Scientist: The target is ferrous iron transport protein A from a Chloroflexota bacterium.
Target sequence: MVSLPPELAAKVEHAPNAPVDLIVRVKDDPSAHVHELESLGWIVRRTFSLTPSVAIKGPASASLALANKNWVLAIEEDKPVHTM
Starting nanobody, numbered sequentially along the chain: QVQLVESGGGPVEAGGSLRLSCAASGRTSSIFAMAWFRQAPGKEREFLSVLIWSINETSIADSVKGRFTMSRDPAKITVYLQMNGLKPEDTAVYYCAARLSIGGPSYRDLSAYDDWGQGTQVTVSS

In silico complex, binder last:
């Protein structure tokens, strides 16, 4: 299991319904985990092959079950890039 | 324990648009997600879209992406399916469904949903 980033863990505790955008790094083929992510309450936005990962969106509280999955290597928030 | 009533179906010419509505009543505070499915004659019921209620986010099936969009009115506990560029192959009964728990089968699966509406017929003529 992996640790949640501190800001995400705070949302889980204090704002469980807050929407979060996550990048989930996985140990194997990311497309193999799409159904399970959907069953955990996540919308899967896309998968990445080069660094195997999945971009997902859902309520912050759904992060707890995700962190316990043995195929999850890391979880981070997907922050928008702002151009000036 | 959630009652769902679809409306807005009917005949439409190819290239036209319709907006379907699904109003929820009963134990609506339990709703985690609402979805649209359709069933054409002789075919299996097909997933179209899902909306996760608490975050107002949707996912649309690839077969209709770009033409169909899902939205909600939280004051009315109602979801909508806006269907544009309709084709004869979109002819089907359209069903609304509600999922009351965060976990379970994938939201693309029929078994993920606890309550279903009666369906509304959409008929697209050429």
């Amino acid at each position: 299991m992996v640790s949640l980033p501190p800001e995400l863990a705070a949302k889980v505790e204090h704002a469980p319904n807050a929407p979060v955008d996550l990048i989930v790094r996985v140990k194997d083929d990311p497309s193999a985990h799409v159904h399970e992510l959907e069953s955990l309450g996540w919308i899967v936005r896309r998968t990445f092959s080069l660094t195997p990962s999945v971009a997902i969106k859902g309520p912050a509280s759904a992060s707890l079950a995700l962190a316990n999955k043995n195929w999850v290597l890391a979880i981070e928030e997907d922050k928008p890039v702002h151009t000036m | 324990q959630v009652q769902l009533v679809e409306s807005g179906g009917g005949p439409v010419e190819a290239g036209g648009s319709l907006r379907l509505s699904c109003a929820a009543s009963g134990r609506t505070s339990s709703i985690f997600a609402m979805a649209w499915f359709r069933q054409a004659p002789g075919k299996e019921r097909e997933f179209l879209s899902v909306l996760i209620w608490s975050i107002n986010e949707t996912s649309i099936a690839d077969s209709v992406k770009g033409r169909f969009t899902m939205s909600r009115d939280p004051a009315k506990i109602t979801v909508y399916l806006q269907m544009n560029g309709l084709k004869p192959e979109d002819t089907a009964v359209y069903y609304c469904a509600a999922r009351l728990s965060i976990g379970g089968p994938s939201y693309r699966d029929l078994s993920a949903y606890d309550d279903w509406g009666q369906g509304t017929q959409v008929t697209v003529s050429s």
The structures and the binding outcomes discussed here are both computed; none of them is measured.
The first mutant is I102M. What does I102 do beforehand, and what follows?

Colleague: I102 sits in CDR3 and packs on the target's A62. With methionine there, predicted binding is improved, so M102 is carried forward. M102 still packs on A62, and the binder's D109 gains a hydrogen bond to the target's H35. Methionine's longer, flexible side chain may suit this greasy patch better.

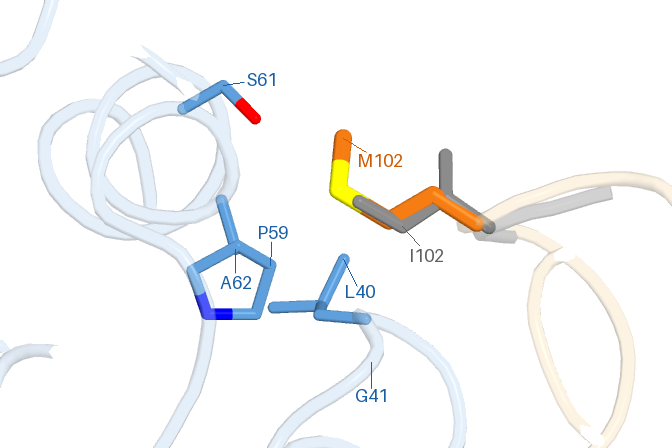
Close-up of I102M, with the old side chain in gray, the new one in orange and the target's L40, G41, P59, S61 and A62 in blue. In every panel, a dashed line is a polar contact in that particular model; the discussion ignores those that don't recur across predictions.

Scientist: Next is Y107N, made on the best design so far. What does the tyrosine touch?

Colleague: Y107, also in CDR3, hydrogen-bonds to the target's E38 and packs on E38 and I43. The mutation is predicted to be strongly deleterious, and Y107 stays. The model no longer places the binder with confidence, so there are no new contacts to read. Asparagine is polar but small and has no ring, which probably costs the packing.

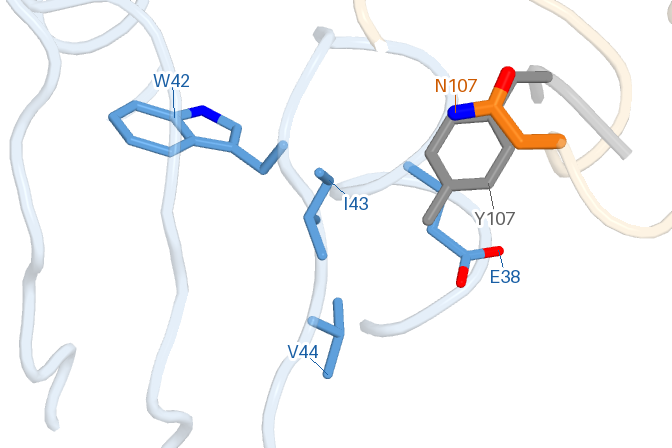
Close-up of Y107N with the target's E38, W42, I43 and V44.

Scientist: Then a triple mutant, F32L + I52M + I55A. Where do those residues sit?

Colleague: F32 is in CDR1 and packs on the target's G41 and P59. The other two are in CDR2: I52 packs on I43, and I55 covers P19, K57, G58 and P59. Computed binding goes down sharply, and the best design so far is kept. Again no reliable pose emerges. Alanine at 55 is much smaller and may leave that surface uncovered, but the three mutations can't be separated.

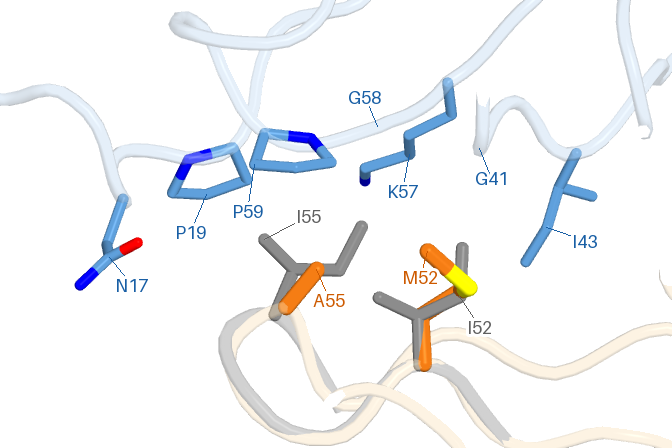
Close-up of I55A and I52M, laid onto the earlier design's pose, with the target's N17, P19, G41, I43, K57, G58 and P59.

Scientist: What about E57T + G103Y?

Colleague: The binder's E57, in CDR2, forms salt bridges with the target's R45 and K57 and packs on K57. G103, in CDR3, makes only slight contact with the target's S39. The modelled interface improves, and both mutations are carried forward. T57 now packs on I43 and K57, while Y103 packs on L40 and A65. The D109 bond to H35 is lost. The new aromatic packing may outweigh the lost charge pairing, though the pair doesn't show which mutation matters more.

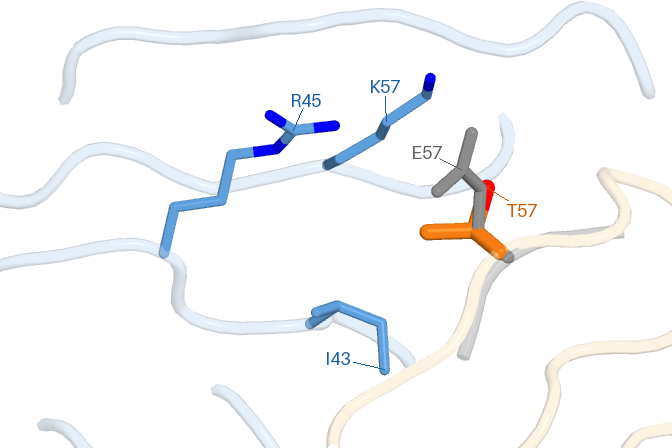
Close-up of E57T with the target's I43, R45 and K57.

Scientist: The next mutant is M102I + P105G, so isoleucine returns at 102. What is at stake?

Colleague: M102 packs on the target's A62, and P105 only grazes S39. Predicted binding is reduced, so M102 and P105 remain. I102 keeps the A62 packing and adds a backbone-to-backbone hydrogen bond with G41, and the side chain of R99 gains a bond to the backbone of S39. The contacts therefore don't explain the drop. Losing methionine is a plausible cause, given the first mutant, but P105G changes at the same time.

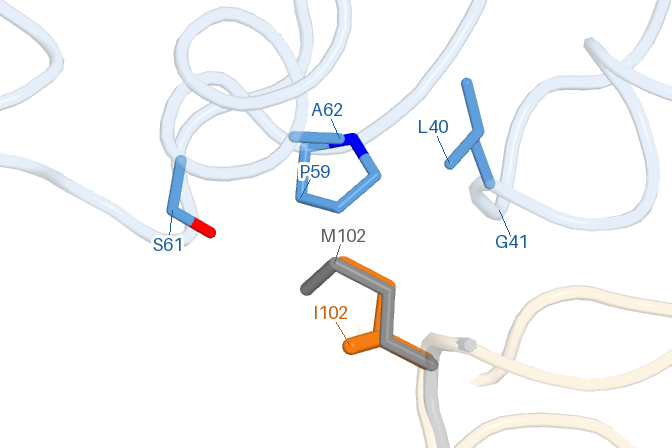
Close-up of M102I with the target's L40, G41, P59, S61 and A62.

Scientist: How about S54R + T58V + P105L?

Colleague: All three residues touch the target lightly: S54 meets N17 and P59, T58 meets I43, and P105 meets S39. The result is a large fall in computed binding, and none of the three is kept. R54 does pack on N17, but Y107 shifts, bonding to the backbone of G41 and giving up its hydrogen bond to E38 and its packing on I43. That shift may be part of the cost; which mutation brings it about is unclear.

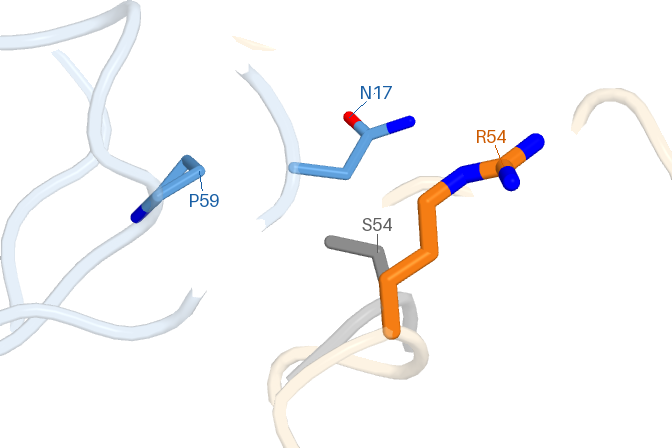
Close-up of S54R with the target's N17 and P59.

Scientist: Now a single mutation, S106G. What does the serine contribute?

Colleague: S106, in CDR3, packs on the target's H35 and hydrogen-bonds to E38. Without its side chain, the modelled interface deteriorates, and S106 stays. G106 has only faint contact with H35, E38 and S39. Losing the polar hydroxyl is the likely reason.

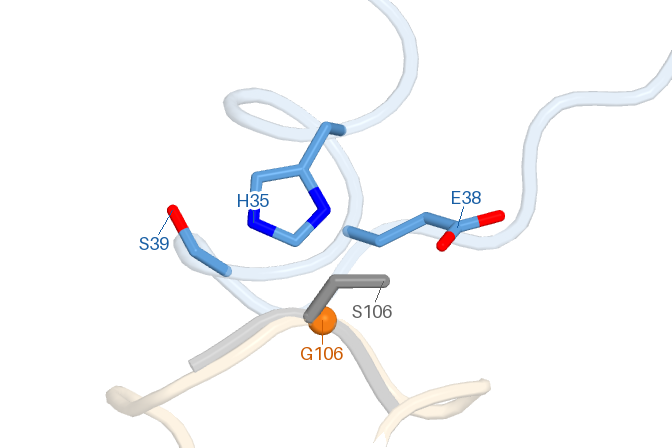
Close-up of S106G with the target's H35, E38 and S39.

Scientist: And S54V + S106E + R108Y?

Colleague: S54 lightly touches N17 and P59, S106 has the contacts just described, and R108 packs on the target's E38 and forms a salt bridge with it. This mutant is predicted to be severely deleterious, and the best design so far is unchanged. The pose is too uncertain to give new contacts. E106 would bring a negative charge near the negative E38, which may repel, though the other two mutations could contribute.

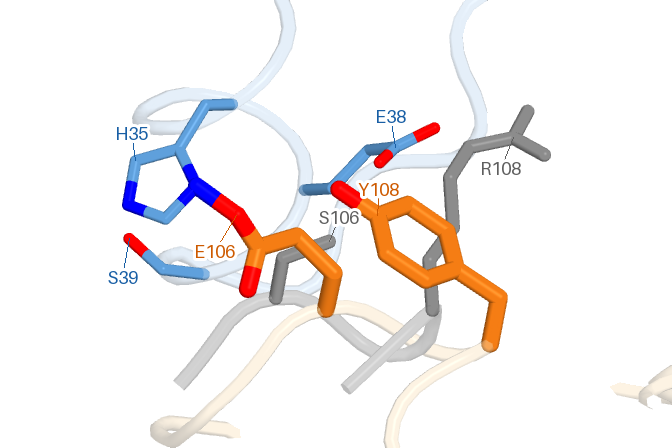
Close-up of S106E and R108Y with the target's H35, E38 and S39.

Scientist: G104S comes next, on its own. What does G104 do?

Colleague: Its backbone hydrogen-bonds to the backbone of the target's S39. Predicted binding is essentially unchanged, so G104 is retained for now. S104 keeps the same backbone bond, and the side chain of R99 gains one to the backbone of E38. Serine is small, so it probably fits without disturbing the pairing.

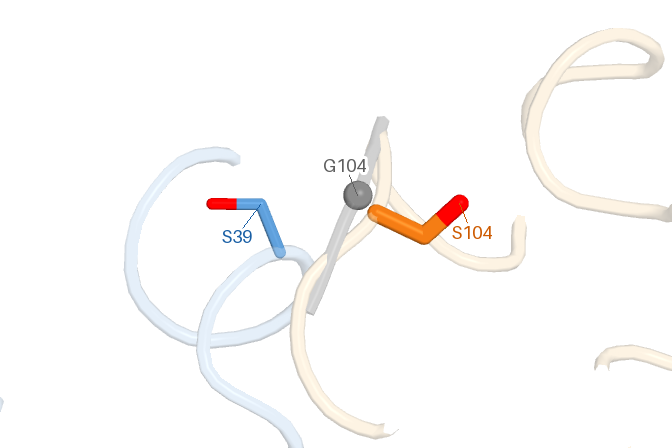
Close-up of G104S with the target's S39.

Scientist: Then S54T + T57V + G104T?

Colleague: S54 has its light contact with N17 and P59, T57 packs on the target's I43 and K57, and G104 pairs with S39 through the backbone. Computed binding drops steeply, and all three mutations are discarded. No trustworthy pose is left to inspect. Threonine is bulkier than serine at 104 and may crowd the backbone pairing, but nothing here isolates it.

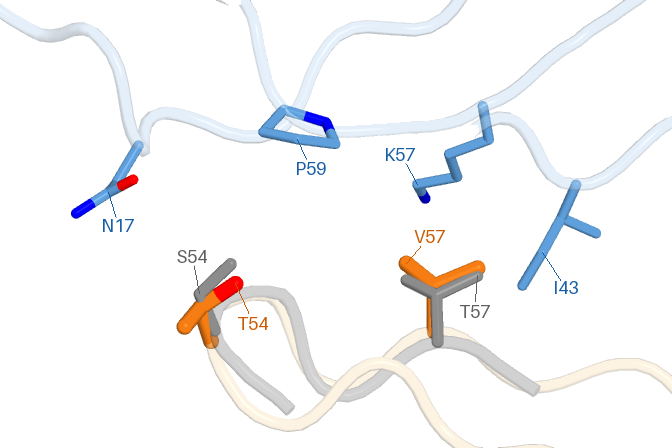
Close-up of T57V and S54T with the target's N17, I43, K57 and P59.

Scientist: What happens with F32M + I55L + G104Y?

Colleague: F32 packs on the target's G41, I55 on P19, K57, G58 and P59, and G104 keeps its backbone bond to S39. The mutant is predicted to bind far less well, so F32, I55 and G104 stay. The contacts can't be read from so uncertain a model. A large tyrosine at 104 is one suspect, and the loss of the aromatic ring at 32 is another.

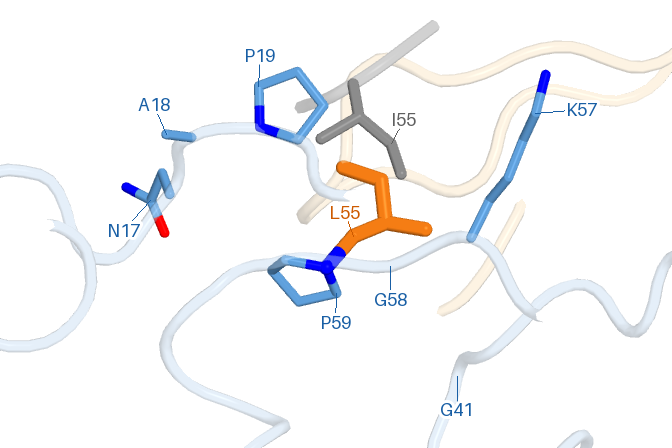
Close-up of I55L with the target's N17, A18, P19, G41, K57, G58 and P59.

Scientist: Next, P105G + S106G + R108Q, all in CDR3. What do they replace?

Colleague: P105 grazes S39, S106 packs on H35 and hydrogen-bonds to E38, and R108 holds its salt bridge with E38. Predicted binding is improved, and all three mutations are carried forward. The backbones of G106, Y107 and M102 now hydrogen-bond to H35, E38 and G41 respectively, and the side chain of R99 bonds to the backbone of E38. Q108 hardly touches E38. Small glycines may let the loop's backbone come closer. S106G alone is unfavorable, so its effect seems to depend on its neighbors.

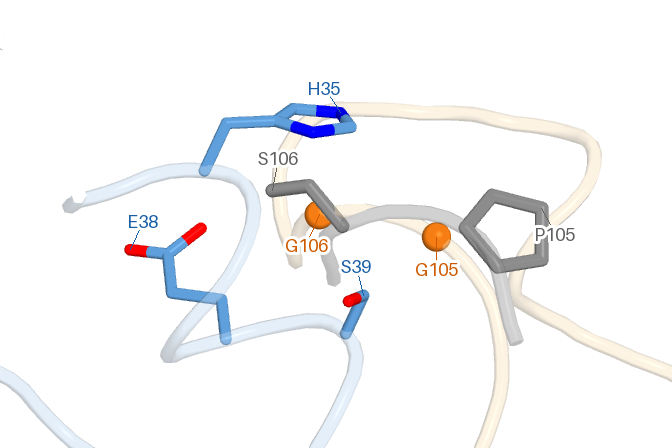
Close-up of S106G and P105G with the target's H35, E38 and S39.

Scientist: Now I52T + R99E + Y107W. What is being replaced?

Colleague: I52 packs on I43, and R99's side chain bonds to the backbone of E38. Y107 packs on E38, W42 and I43, with its backbone bonded to E38 and its side chain to the backbone of W42. The modelled interface deteriorates badly, and none of these mutations is kept. The binder loses its confident placement. R99E reverses a charge close to the negative E38, which may hurt, but the blame can't be divided.

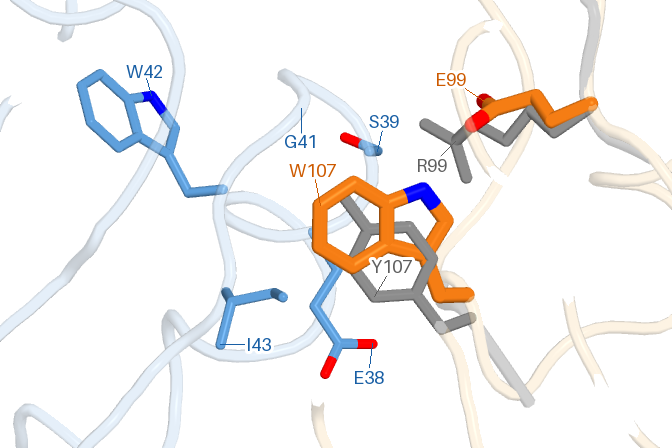
Close-up of Y107W and R99E, laid onto the earlier design's pose, with the target's E38, S39, G41, W42 and I43.

Scientist: Y107V tests the tyrosine alone. What is the prediction?

Colleague: The tyrosine has the same contacts with E38, W42 and I43 as before. Valine is predicted to be highly deleterious, so Y107 remains. No dependable pose is found. Valine is greasy but lacks both the ring and the hydroxyl, so it probably can't replace either the packing or the side-chain bond.

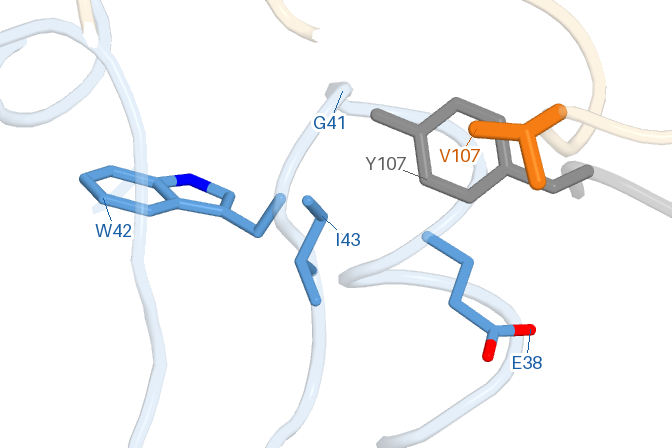
Close-up of Y107V with the target's E38, G41, W42 and I43.

Scientist: And I55L + Y103D + G105L?

Colleague: I55 covers P19, K57, G58 and P59, Y103 packs on L40, and G105 lightly touches H35, E38 and S39. Computed binding falls a long way, and the best design so far stands. The new contacts are unresolved. Aspartate is charged and has no ring, so it is a poor match for greasy L40, though the two leucines may matter as well.

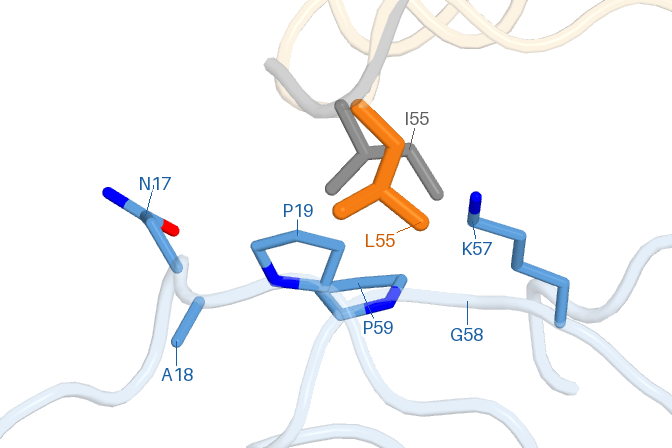
Close-up of I55L, laid onto the earlier design's pose, with the target's N17, A18, P19, K57, G58 and P59.

Scientist: What about R99P + Y103S + G106Y?

Colleague: R99's side chain bonds to the backbone of E38, Y103 packs on L40, and G106's backbone bonds to H35. The change is predicted to be very harmful, and all three original residues stay. The model offers no settled pose. Proline can't supply arginine's side-chain bond, and serine has no ring to lay on L40; either loss could contribute, as could the bulk of Y106.

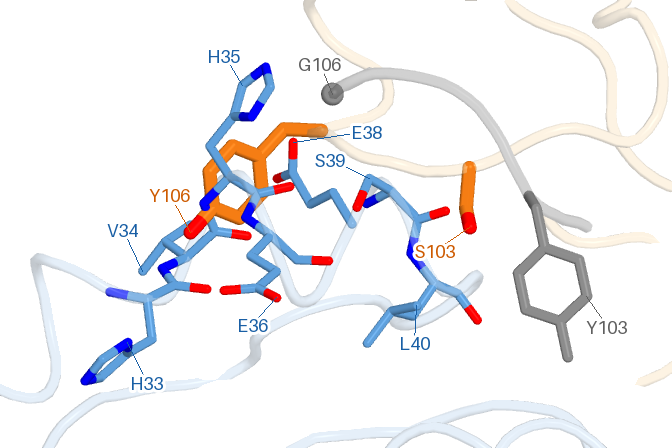
Close-up of G106Y and Y103S, laid onto the earlier design's pose, with the target's H33, V34, H35, E36, E38, S39 and L40.

Scientist: Then T58A + Y103H + G104S?

Colleague: T58 barely reaches I43, Y103 packs on L40, and G104 pairs with the backbone of S39. Computed binding goes up, and all three mutations are carried forward. H103 still packs on L40, and S104 keeps the backbone pairing. S54 now packs on N17, R99 also bonds to the backbone of S39, and Y107's side chain bonds to the backbone of G41 instead of W42. Histidine keeps an aromatic ring over L40, which may be why it is tolerated; the source of the gain isn't isolated.

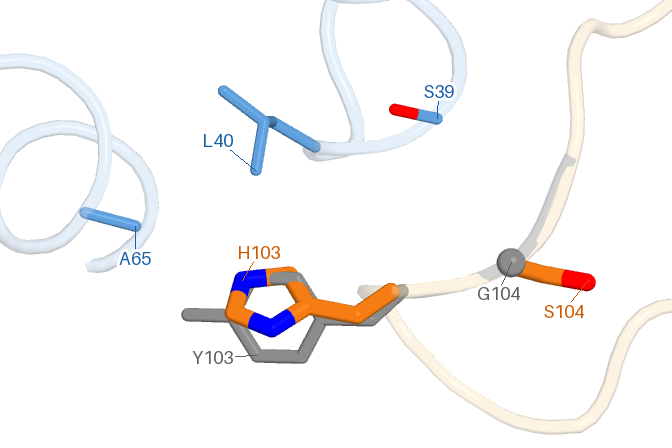
Close-up of Y103H and G104S with the target's S39, L40 and A65.

Scientist: Which design is the overall best?

Colleague: This last mutant, with predicted binding far better than the start. It carries E57T, T58A, I102M, G103H, G104S, P105G, S106G and R108Q.
Final sequence: QVQLVESGGGPVEAGGSLRLSCAASGRTSSIFAMAWFRQAPGKEREFLSVLIWSINTASIADSVKGRFTMSRDPAKITVYLQMNGLKPEDTAVYYCAARLSMHSGGYQDLSAYDDWGQGTQVTVSS

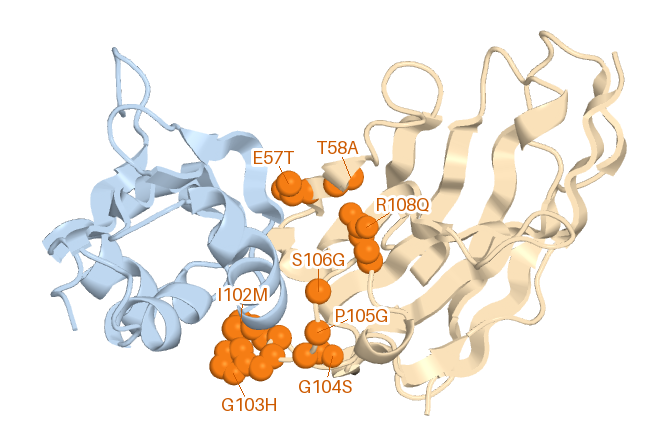
The whole final complex, with the target in pale blue, the binder in pale orange and the side chains that differ from the start as orange spheres.

Scientist: So what does this target want from a binder?

Colleague: The predictions favor a CDR3 that follows the target's H35-to-I43 stretch, largely through backbone hydrogen bonds. Y107 is the clearest anchor: asparagine and valine each fail alone, and tryptophan fails in a combination. Position 102 favors methionine over isoleucine beside A62. Position 103 seems to want an aromatic ring on L40. R99 is worth keeping for its side-chain bonds to the backbones of E38 and S39.

Position 104 should stay small: serine is neutral alone, while threonine and tyrosine appear only in failing combinations. Glycines at 105 and 106 work together with Q108, but S106G alone is unfavorable.

In CDR1 and CDR2, the predictions favor keeping F32 against G41 and P59, I52 on I43, and I55 over P19, G58 and P59. T57 suits I43 and K57, and S54 is best left alone. Replacements at these positions fail, but always in combinations, so that advice is less certain.

What to avoid is acidic side chains near E38, bulk at 104 to 106, and loss of the ring at 107. Salt bridges look dispensable, since the mutants that remove them at 57 and 108 improve, though other mutations come along each time. Whether any of these designs really binds remains unknown.